Biochemist: We have a nanobody against GrlR, a negative regulator of type III secretion from Roseovarius.

The target sequence: MSHKTDGTYTVQFKSAQDWGAGVITLKDLQLTGGDSGYIFTGSFREVGSRLAGTVKVEQHVAGYPSIFGHSVGQVFDLDLDGQFDGDVVLFNGHVRGQDHLEIQIQLSRAKPLAAE

The starting nanobody: QVQLVESGGGSVQAGGSLRLSCAASGNTDGIAVMGWFRQGPGKEREGVASILLAFDSTYYTDSVKGRFTISQDNAKNTIYLQMNSLKPEDTAMYFCAGGRGVAGPKFRPDEVDYWGRGTQVTVSS

Co-folded model of the target and the binder:
């Protein structure tokens, strides 16, 4: 069964120190995707009108420091809580086990690149 | 299908100012980062400044910090580069760039999904 959130999104995110962006796919509240240096995988559940879940972040290309710098290793988890705001989904969260390492995230729907 | 069109280039004396504009059109959904690159004669194309559109977060290469400012007008799908205190070494073709993903604030050429055709900036001594 398709979920209303299924689709491709750009993800834009920032911490107190840094920022980045990537592309993800949501399918049945399962997140996969990445950016130039990292793979993102995760899952969400609906909690009332909100989404709650976790995302694992794994470095796959050396030389791309995370937006949390040396405070995290090559693999870490984010605990996220999100809400719909019109056409976007807004998440707030933190690195699991390090609540002071906060992150803000915006998901925006993206169209696939059209073949010419 | 995405077009980036730069404007505002030209010639100026050292110490002068120019403002570049880059308008994005077409299927701009999913563009997360826009920025400016430049390429001087005989040099590799280098990143100058970038902006994360959702959060208005910016990055500048060291040689332009304090002199250049990147900004956006979200309603017009347009970014700007205000260039003050221009030096002869700023002479280059300036390219607008857009991308869907970046690992960090320094927008790299291999992360660019869309390039503009460029606008020339020439700074005479």
């Amino acid at each position: 069964m398709s979920h209303k959130t299924d689709g491709t999104y750009t993800v834009q995110f920032k911490s107190a120190q840094d920022w980045g962006a990537g592309v993800i796919t949501l399918k049945d509240l399962q997140l996969t995707g990445g950016d130039s240096g990292y793979i993102f995988t995760g899952s969400f559940r609906e909690v009332g009108s909100r989404l709650a879940g976790t995302v694992k972040v794994e470095q796959h290309v050396a030389g791309y420091p995370s937006i949390f710098g040396h405070s995290v290793g090559q693999v870490f988890d984010l605990d996220l809580d999100g809400q719909f705001d019109g056409d976007v989904v807004l998440f707030n969260g933190h690195v699991r086990g390090q609540d002071h390492l906060e992150i803000q995230i915006q998901l925006s729907r993206a169209k696939p690149l059209a073949a010419e | 299908q995405v077009q980036l069109v730069e404007s505002g280039g030209g010639s100026v004396q050292a110490g002068g100012s120019l403002r570049l504009s880059c308008a994005a059109s077409g299927n701009t959904d999913g563009i997360a980062v826009m920025g400016w690159f430049r390429q001087g004669p005989g040099k590799e194309r280098e990143g100058v400044a970038s902006i994360l559109l959702a959060f208005d977060s910016t990055y500048y290469t060291d040689s332009v910090k304090g002199r250049f400012t990147i900004s956006q007008d979200n309603a017009k799908n347009t970014i700007y580069l205000q260039m003050n205190s221009l030096k002869p070494e700023d002479t280059a073709m300036y390219f607008c760039a857009g991308g869907r993903g970046v690992a960090g604030p320094k927008f790299r050429p291999d992360e660019v999904d869309y390039w503009g055709r460029g606008t020339q900036v020439t700074v005479s001594s």

How does it sit?

Structural biologist: Numbering each chain sequentially, CDR2 lies across the target's strands, with the binder's Leu52 against target Gln12 and Trp19, and its Phe55 beside them. CDR3 pairs backbones with target Ala21 and reaches target Asp18, Ser36 and Tyr64. All structures and effects on binding here are predictions from modelled interfaces, not measurements.

Biochemist: What does A32N do in CDR1?

Structural biologist: Ala32 rests against the target's Gln12. The mutant is less likely to bind, by the model. Asparagine hydrogen-bonds to target Gln12 and the Gly22 backbone, but binder Ala54 and Val102 each give up a contact. The larger side chain may displace its neighbours.

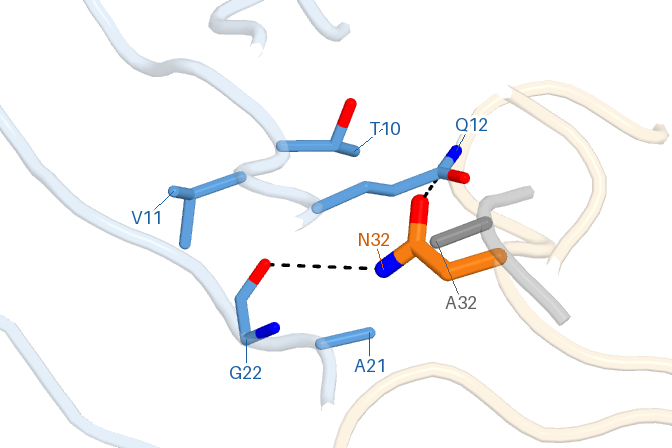
A32N near target Thr10, Gln12, Ala21 and Gly22, with the old side chain gray, the new one orange and target residues blue. Here and below, any dashes link polar atoms that lie close in one sampled model; some don't hold up in repeat predictions, and the text doesn't count them.

Biochemist: And V102T, in CDR3?

Structural biologist: Val102 lies over target Gly20 and Ala21 and makes that backbone pairing. The substitution is predicted to be advantageous, so this becomes the working design. Threonine keeps the pairing and touches target Trp19 and Gly20. It probably preserves valine's strand-friendly shape while suiting a partly polar spot.

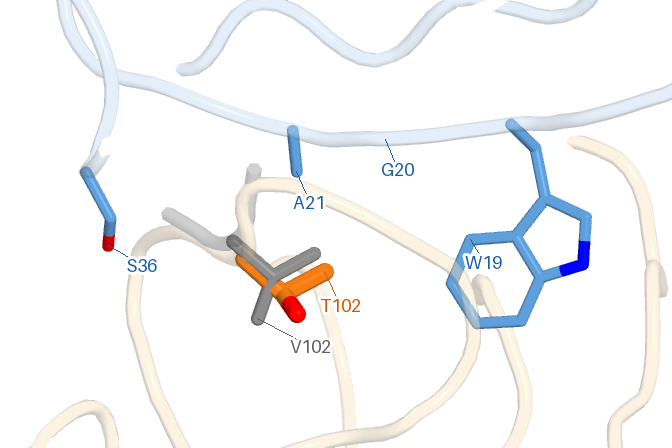
V102T with target Trp19, Gly20, Ala21 and Ser36.

Biochemist: What about L52W?

Structural biologist: Leu52 nestles against the target's Gln12 and Trp19. Tryptophan is predicted to be severely damaging. The model cannot place this mutant reliably, so there are no contacts to read, but the ring may simply be too large.

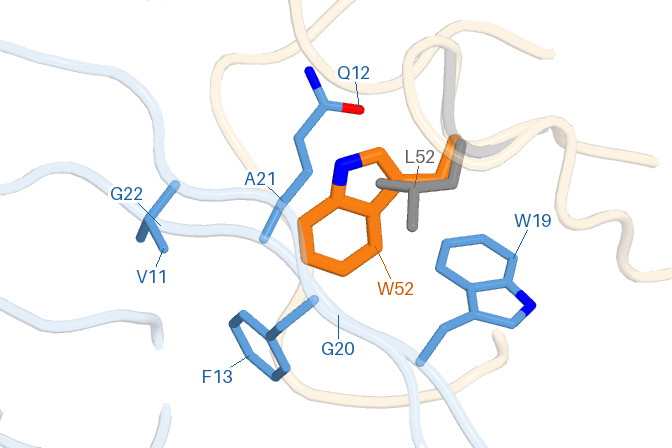
L52W overlaid on the earlier pose, near target Gln12 and Trp19.

Biochemist: And L52M at the same spot?

Structural biologist: Again we lose leucine's fit against Gln12 and Trp19, and the mutant is far less likely to bind, by the model. Methionine touches both target residues, so the contacts don't explain it. Perhaps the site needs leucine's compact, branched shape.

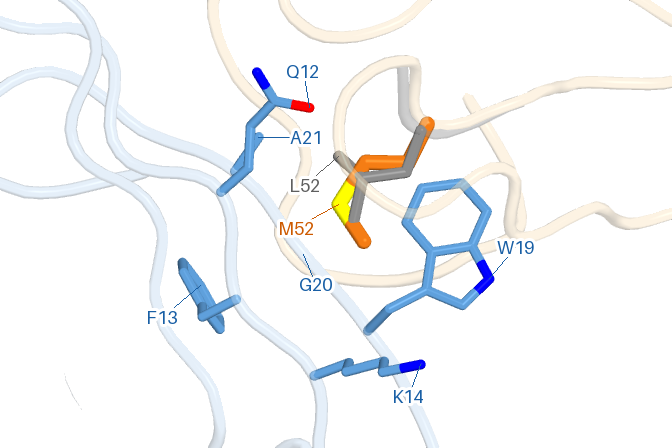
L52M near target Gln12 and Trp19.

Biochemist: How does T102L compare with the working design?

Structural biologist: Thr102 touches target Trp19 and Gly20 and pairs with Ala21. The model makes binding less likely, so threonine stays. Leucine retains the pairing and even leans on Ala21. Since threonine also beats valine, I infer that a small, partly polar residue fits better than a purely hydrophobic one.

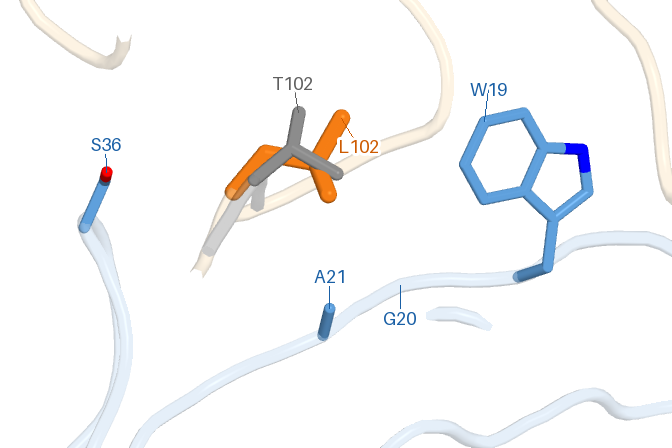
T102L with target Trp19, Gly20, Ala21 and Ser36.

Biochemist: What happens with T58I in CDR2?

Structural biologist: Thr58 only grazes the target's Trp19. Isoleucine is predicted to be tolerated, with no real gain, and is not kept. It stays just as distant, so this side chain probably matters little.

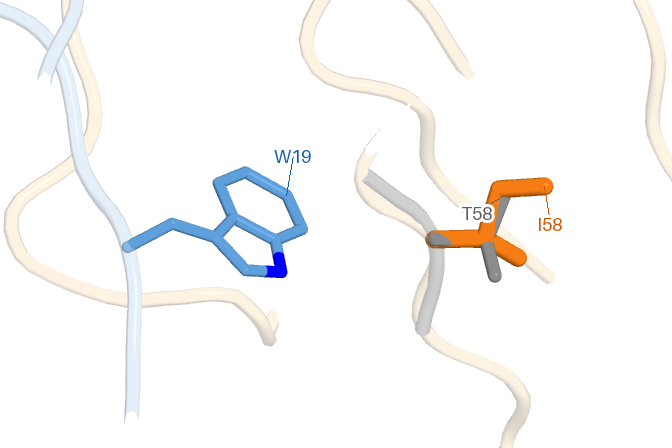
T58I beside target Trp19.

Biochemist: What does A32K do?

Structural biologist: In the working design, Ala32 touches target Thr10 and Gln12. By the model, lysine makes binding much less likely. No dependable arrangement of the complex emerges. A long, charged side chain is presumably hard to accommodate where even asparagine fares poorly.

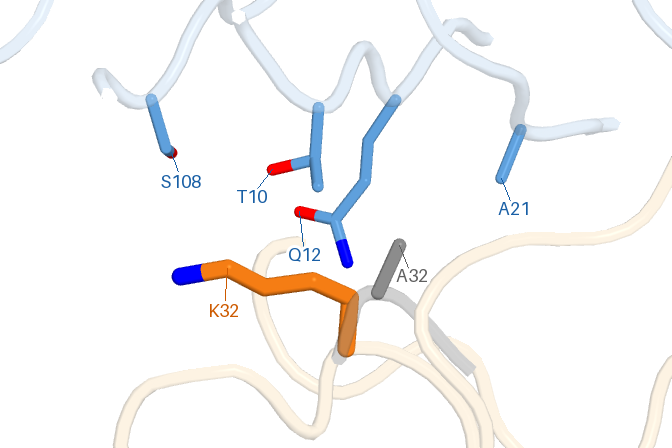
A32K with target Thr10, Gln12, Ala21 and Ser108.

Biochemist: And S50F in CDR2?

Structural biologist: Ser50 sits at the fringe of the target's Trp19. The prediction is that this substitution is damaging. Phenylalanine hardly reaches the tryptophan either, so it adds bulk without useful stacking, though the contacts don't explain the loss.

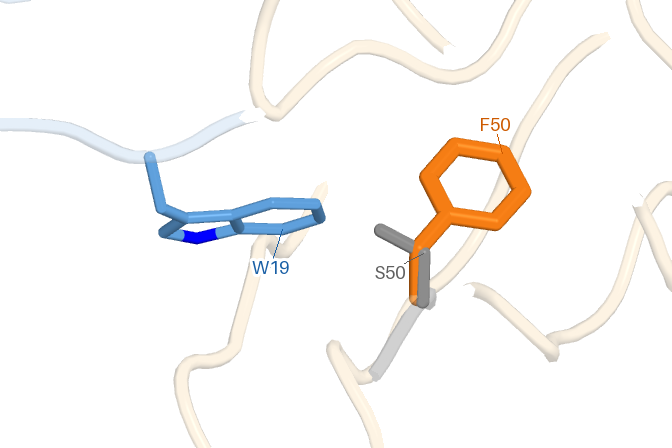
S50F beside target Trp19.

Biochemist: What about P105L in CDR3?

Structural biologist: Pro105 lies against target Asp18 and Trp19. Leucine is predicted to be strongly damaging. It keeps both contacts and its backbone hydrogen-bonds to Asp18, but binder Leu53 loses its bond to target Gln12. A bulky hydrophobic group may sit badly beside the aspartate.

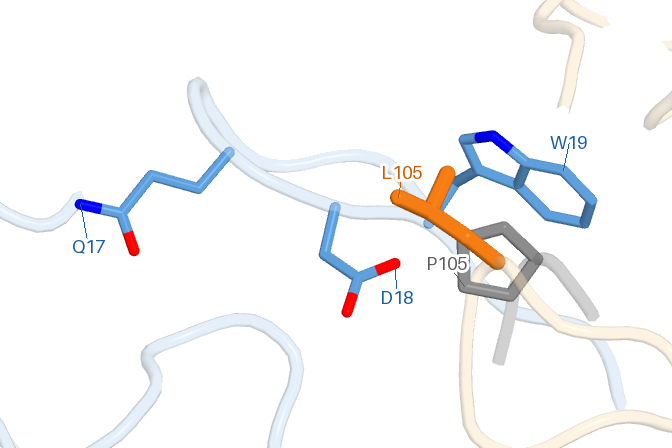
P105L with target Gln17, Asp18 and Trp19.

Biochemist: How does D29Y in CDR1 fare?

Structural biologist: Asp29 just brushes the target's Arg109 and Ala110. The mutant is about as likely to bind, by the model, and we keep aspartate. Tyrosine settles against target Lys111, a peripheral contact that seems to add little.

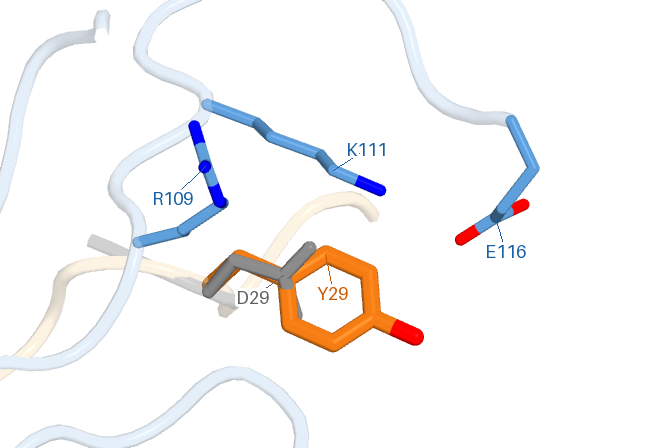
D29Y with target Arg109, Lys111 and Glu116.

Biochemist: And A32V?

Structural biologist: That replaces the alanine against target Thr10 and Gln12, and it is predicted to be damaging. Valine additionally reaches target Ala21, while binder Arg100 comes away from target Val23. Polar, charged and hydrophobic replacements all lose ground here, which suggests that size is the problem.

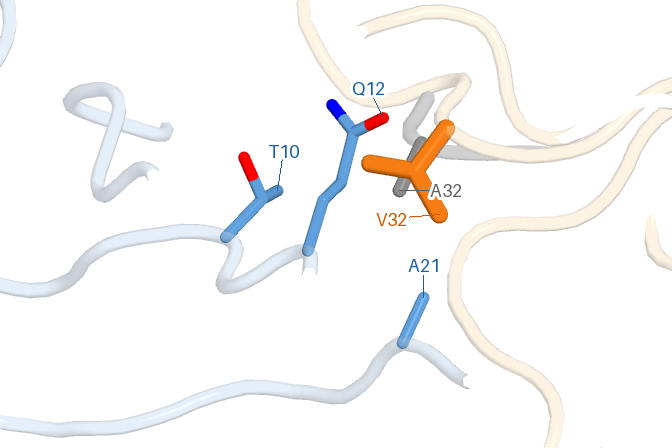
A32V with target Thr10, Gln12 and Ala21.

Biochemist: What does A54N do in CDR2?

Structural biologist: Ala54 touches target Gln12 and Gln106, and its backbone hydrogen-bonds to Gln12. With asparagine, the model rates binding as less likely. It adds hydrogen bonds to target Gln12, Gln106 and Ser108, but loses the snug contact with Gln106, and binder Leu53's backbone lets go of Gln12. The new bonds may not repay the disturbed fit.

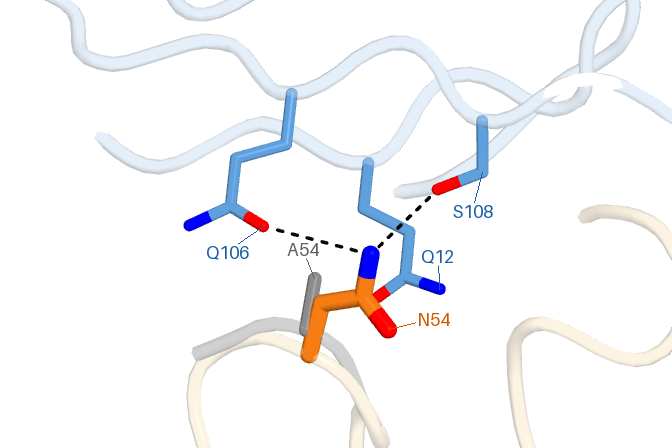
A54N with target Gln12, Gln106 and Ser108.

Biochemist: What about P105V?

Structural biologist: The proline against target Asp18 and Trp19 gives way to valine, and the mutant is much less likely to bind, by the model. Like leucine, valine keeps those contacts and gains a backbone bond to Asp18. That bond apparently cannot offset a branched, greasy side chain here.

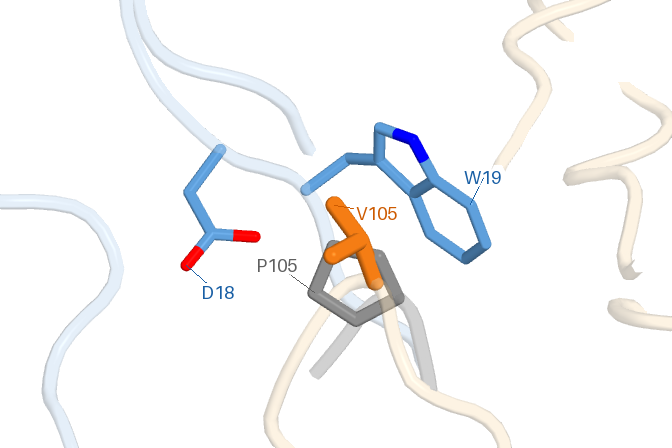
P105V with target Asp18 and Trp19.

Biochemist: And P105S?

Structural biologist: Serine replaces the same proline beside Asp18 and Trp19. This is predicted to be advantageous, and it joins Thr102 in the working design. Serine hydrogen-bonds to target Asp18 through both backbone and side chain, and pairs backbones with target Trp19, which binder Ser50 now also contacts. Any replacement frees the amide that proline blocks, so serine's small size and hydroxyl probably make the difference.

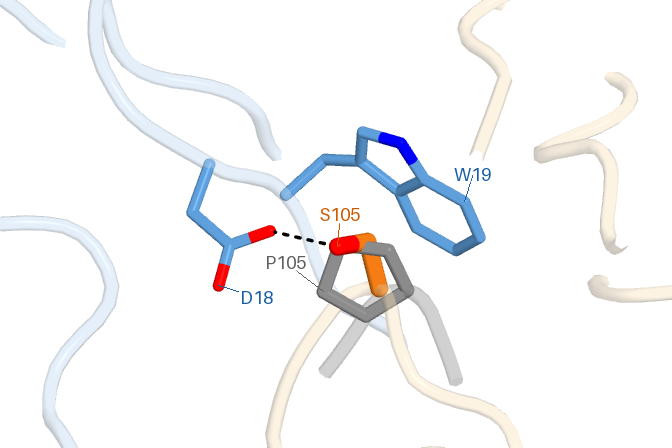
P105S with target Asp18 and Trp19.

Biochemist: What happens with F55H?

Structural biologist: Phe55 spans two target strands, covering Gln12 to Lys14 and Gln104 to Gln106. The model predicts histidine to be very damaging. It only skims Gln12 and Gln106, and binder Ser50, Ala54 and Thr58 lose contacts too. The larger, nonpolar ring seems to anchor all of CDR2.

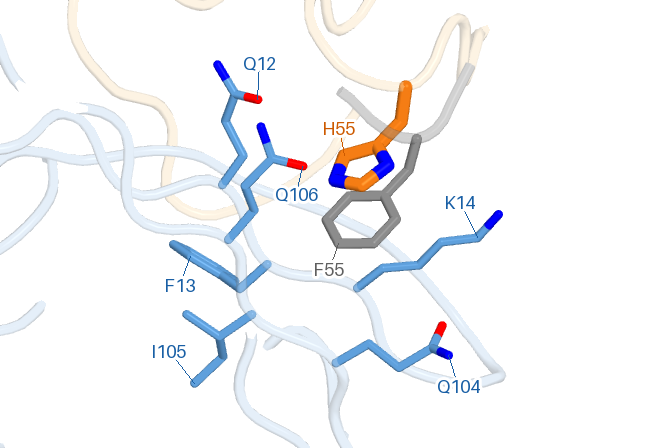
F55H with target Gln12, Phe13, Lys14, Gln104, Ile105 and Gln106.

Biochemist: What about G30F and G101R together?

Structural biologist: Gly30 in CDR1 scarcely meets target Thr10, and Gly101 in CDR3 hovers near target Ala21 and Gly22. This mutant is more likely to bind, by the model, and both substitutions are kept. Phe30 settles among target Thr8, Val23 and Ala110 to Leu113. Arg101 lies along target Gly22, Val23 and Asp35, its backbone bonding to Ser36, while binder Arg100 leaves Val23. The ring may cover a hydrophobic patch and the arginine may complement Asp35, but neither can be credited alone.

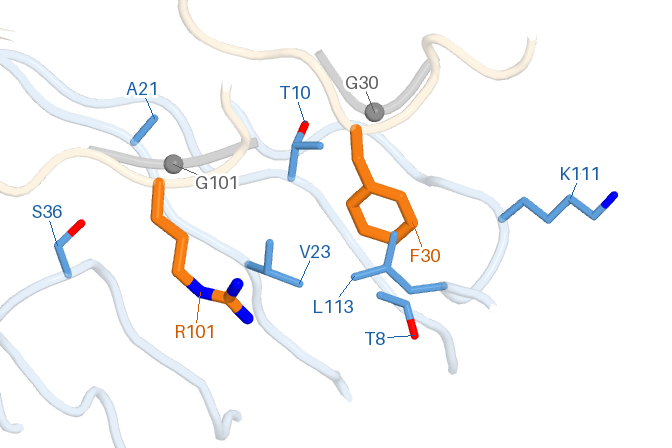
G30F and G101R with target Thr8, Thr10, Ala21, Val23, Ser36, Lys111 and Leu113.

Biochemist: Which design comes out best overall?

Structural biologist: The one carrying G30F, G101R, V102T and P105S. By the model, it is far more likely to bind than the start, and its interface is confidently predicted.

Its sequence: QVQLVESGGGSVQAGGSLRLSCAASGNTDFIAVMGWFRQGPGKEREGVASILLAFDSTYYTDSVKGRFTISQDNAKNTIYLQMNSLKPEDTAMYFCAGGRRTAGSKFRPDEVDYWGRGTQVTVSS

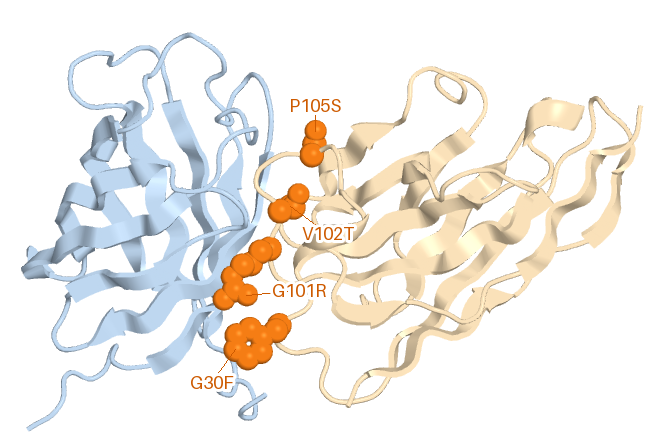
The final complex, target pale blue and binder pale orange, with side chains that differ from the start as orange spheres.

Biochemist: So what does this target want from a binder?

Structural biologist: The predictions favor an interface built around the target's Gln12 and Trp19, with leucine at binder position 52, phenylalanine at 55, and small alanines at 32 and 54. In CDR3 they favor small hydroxyl residues that allow backbone pairing: threonine at 102 against target Ala21, and serine at 105 against target Asp18 and Trp19. Phenylalanine at 30 and arginine at 101 are favored as a pair, extending the interface around target Val23. The substitutions at binder positions 29 and 58 make little difference.

They argue against extra bulk at 32, 50 or 54, tryptophan or methionine at 52, histidine at 55, and branched hydrophobic residues at 102 or 105. Added hydrogen bonds look worthwhile only when the surrounding fit survives.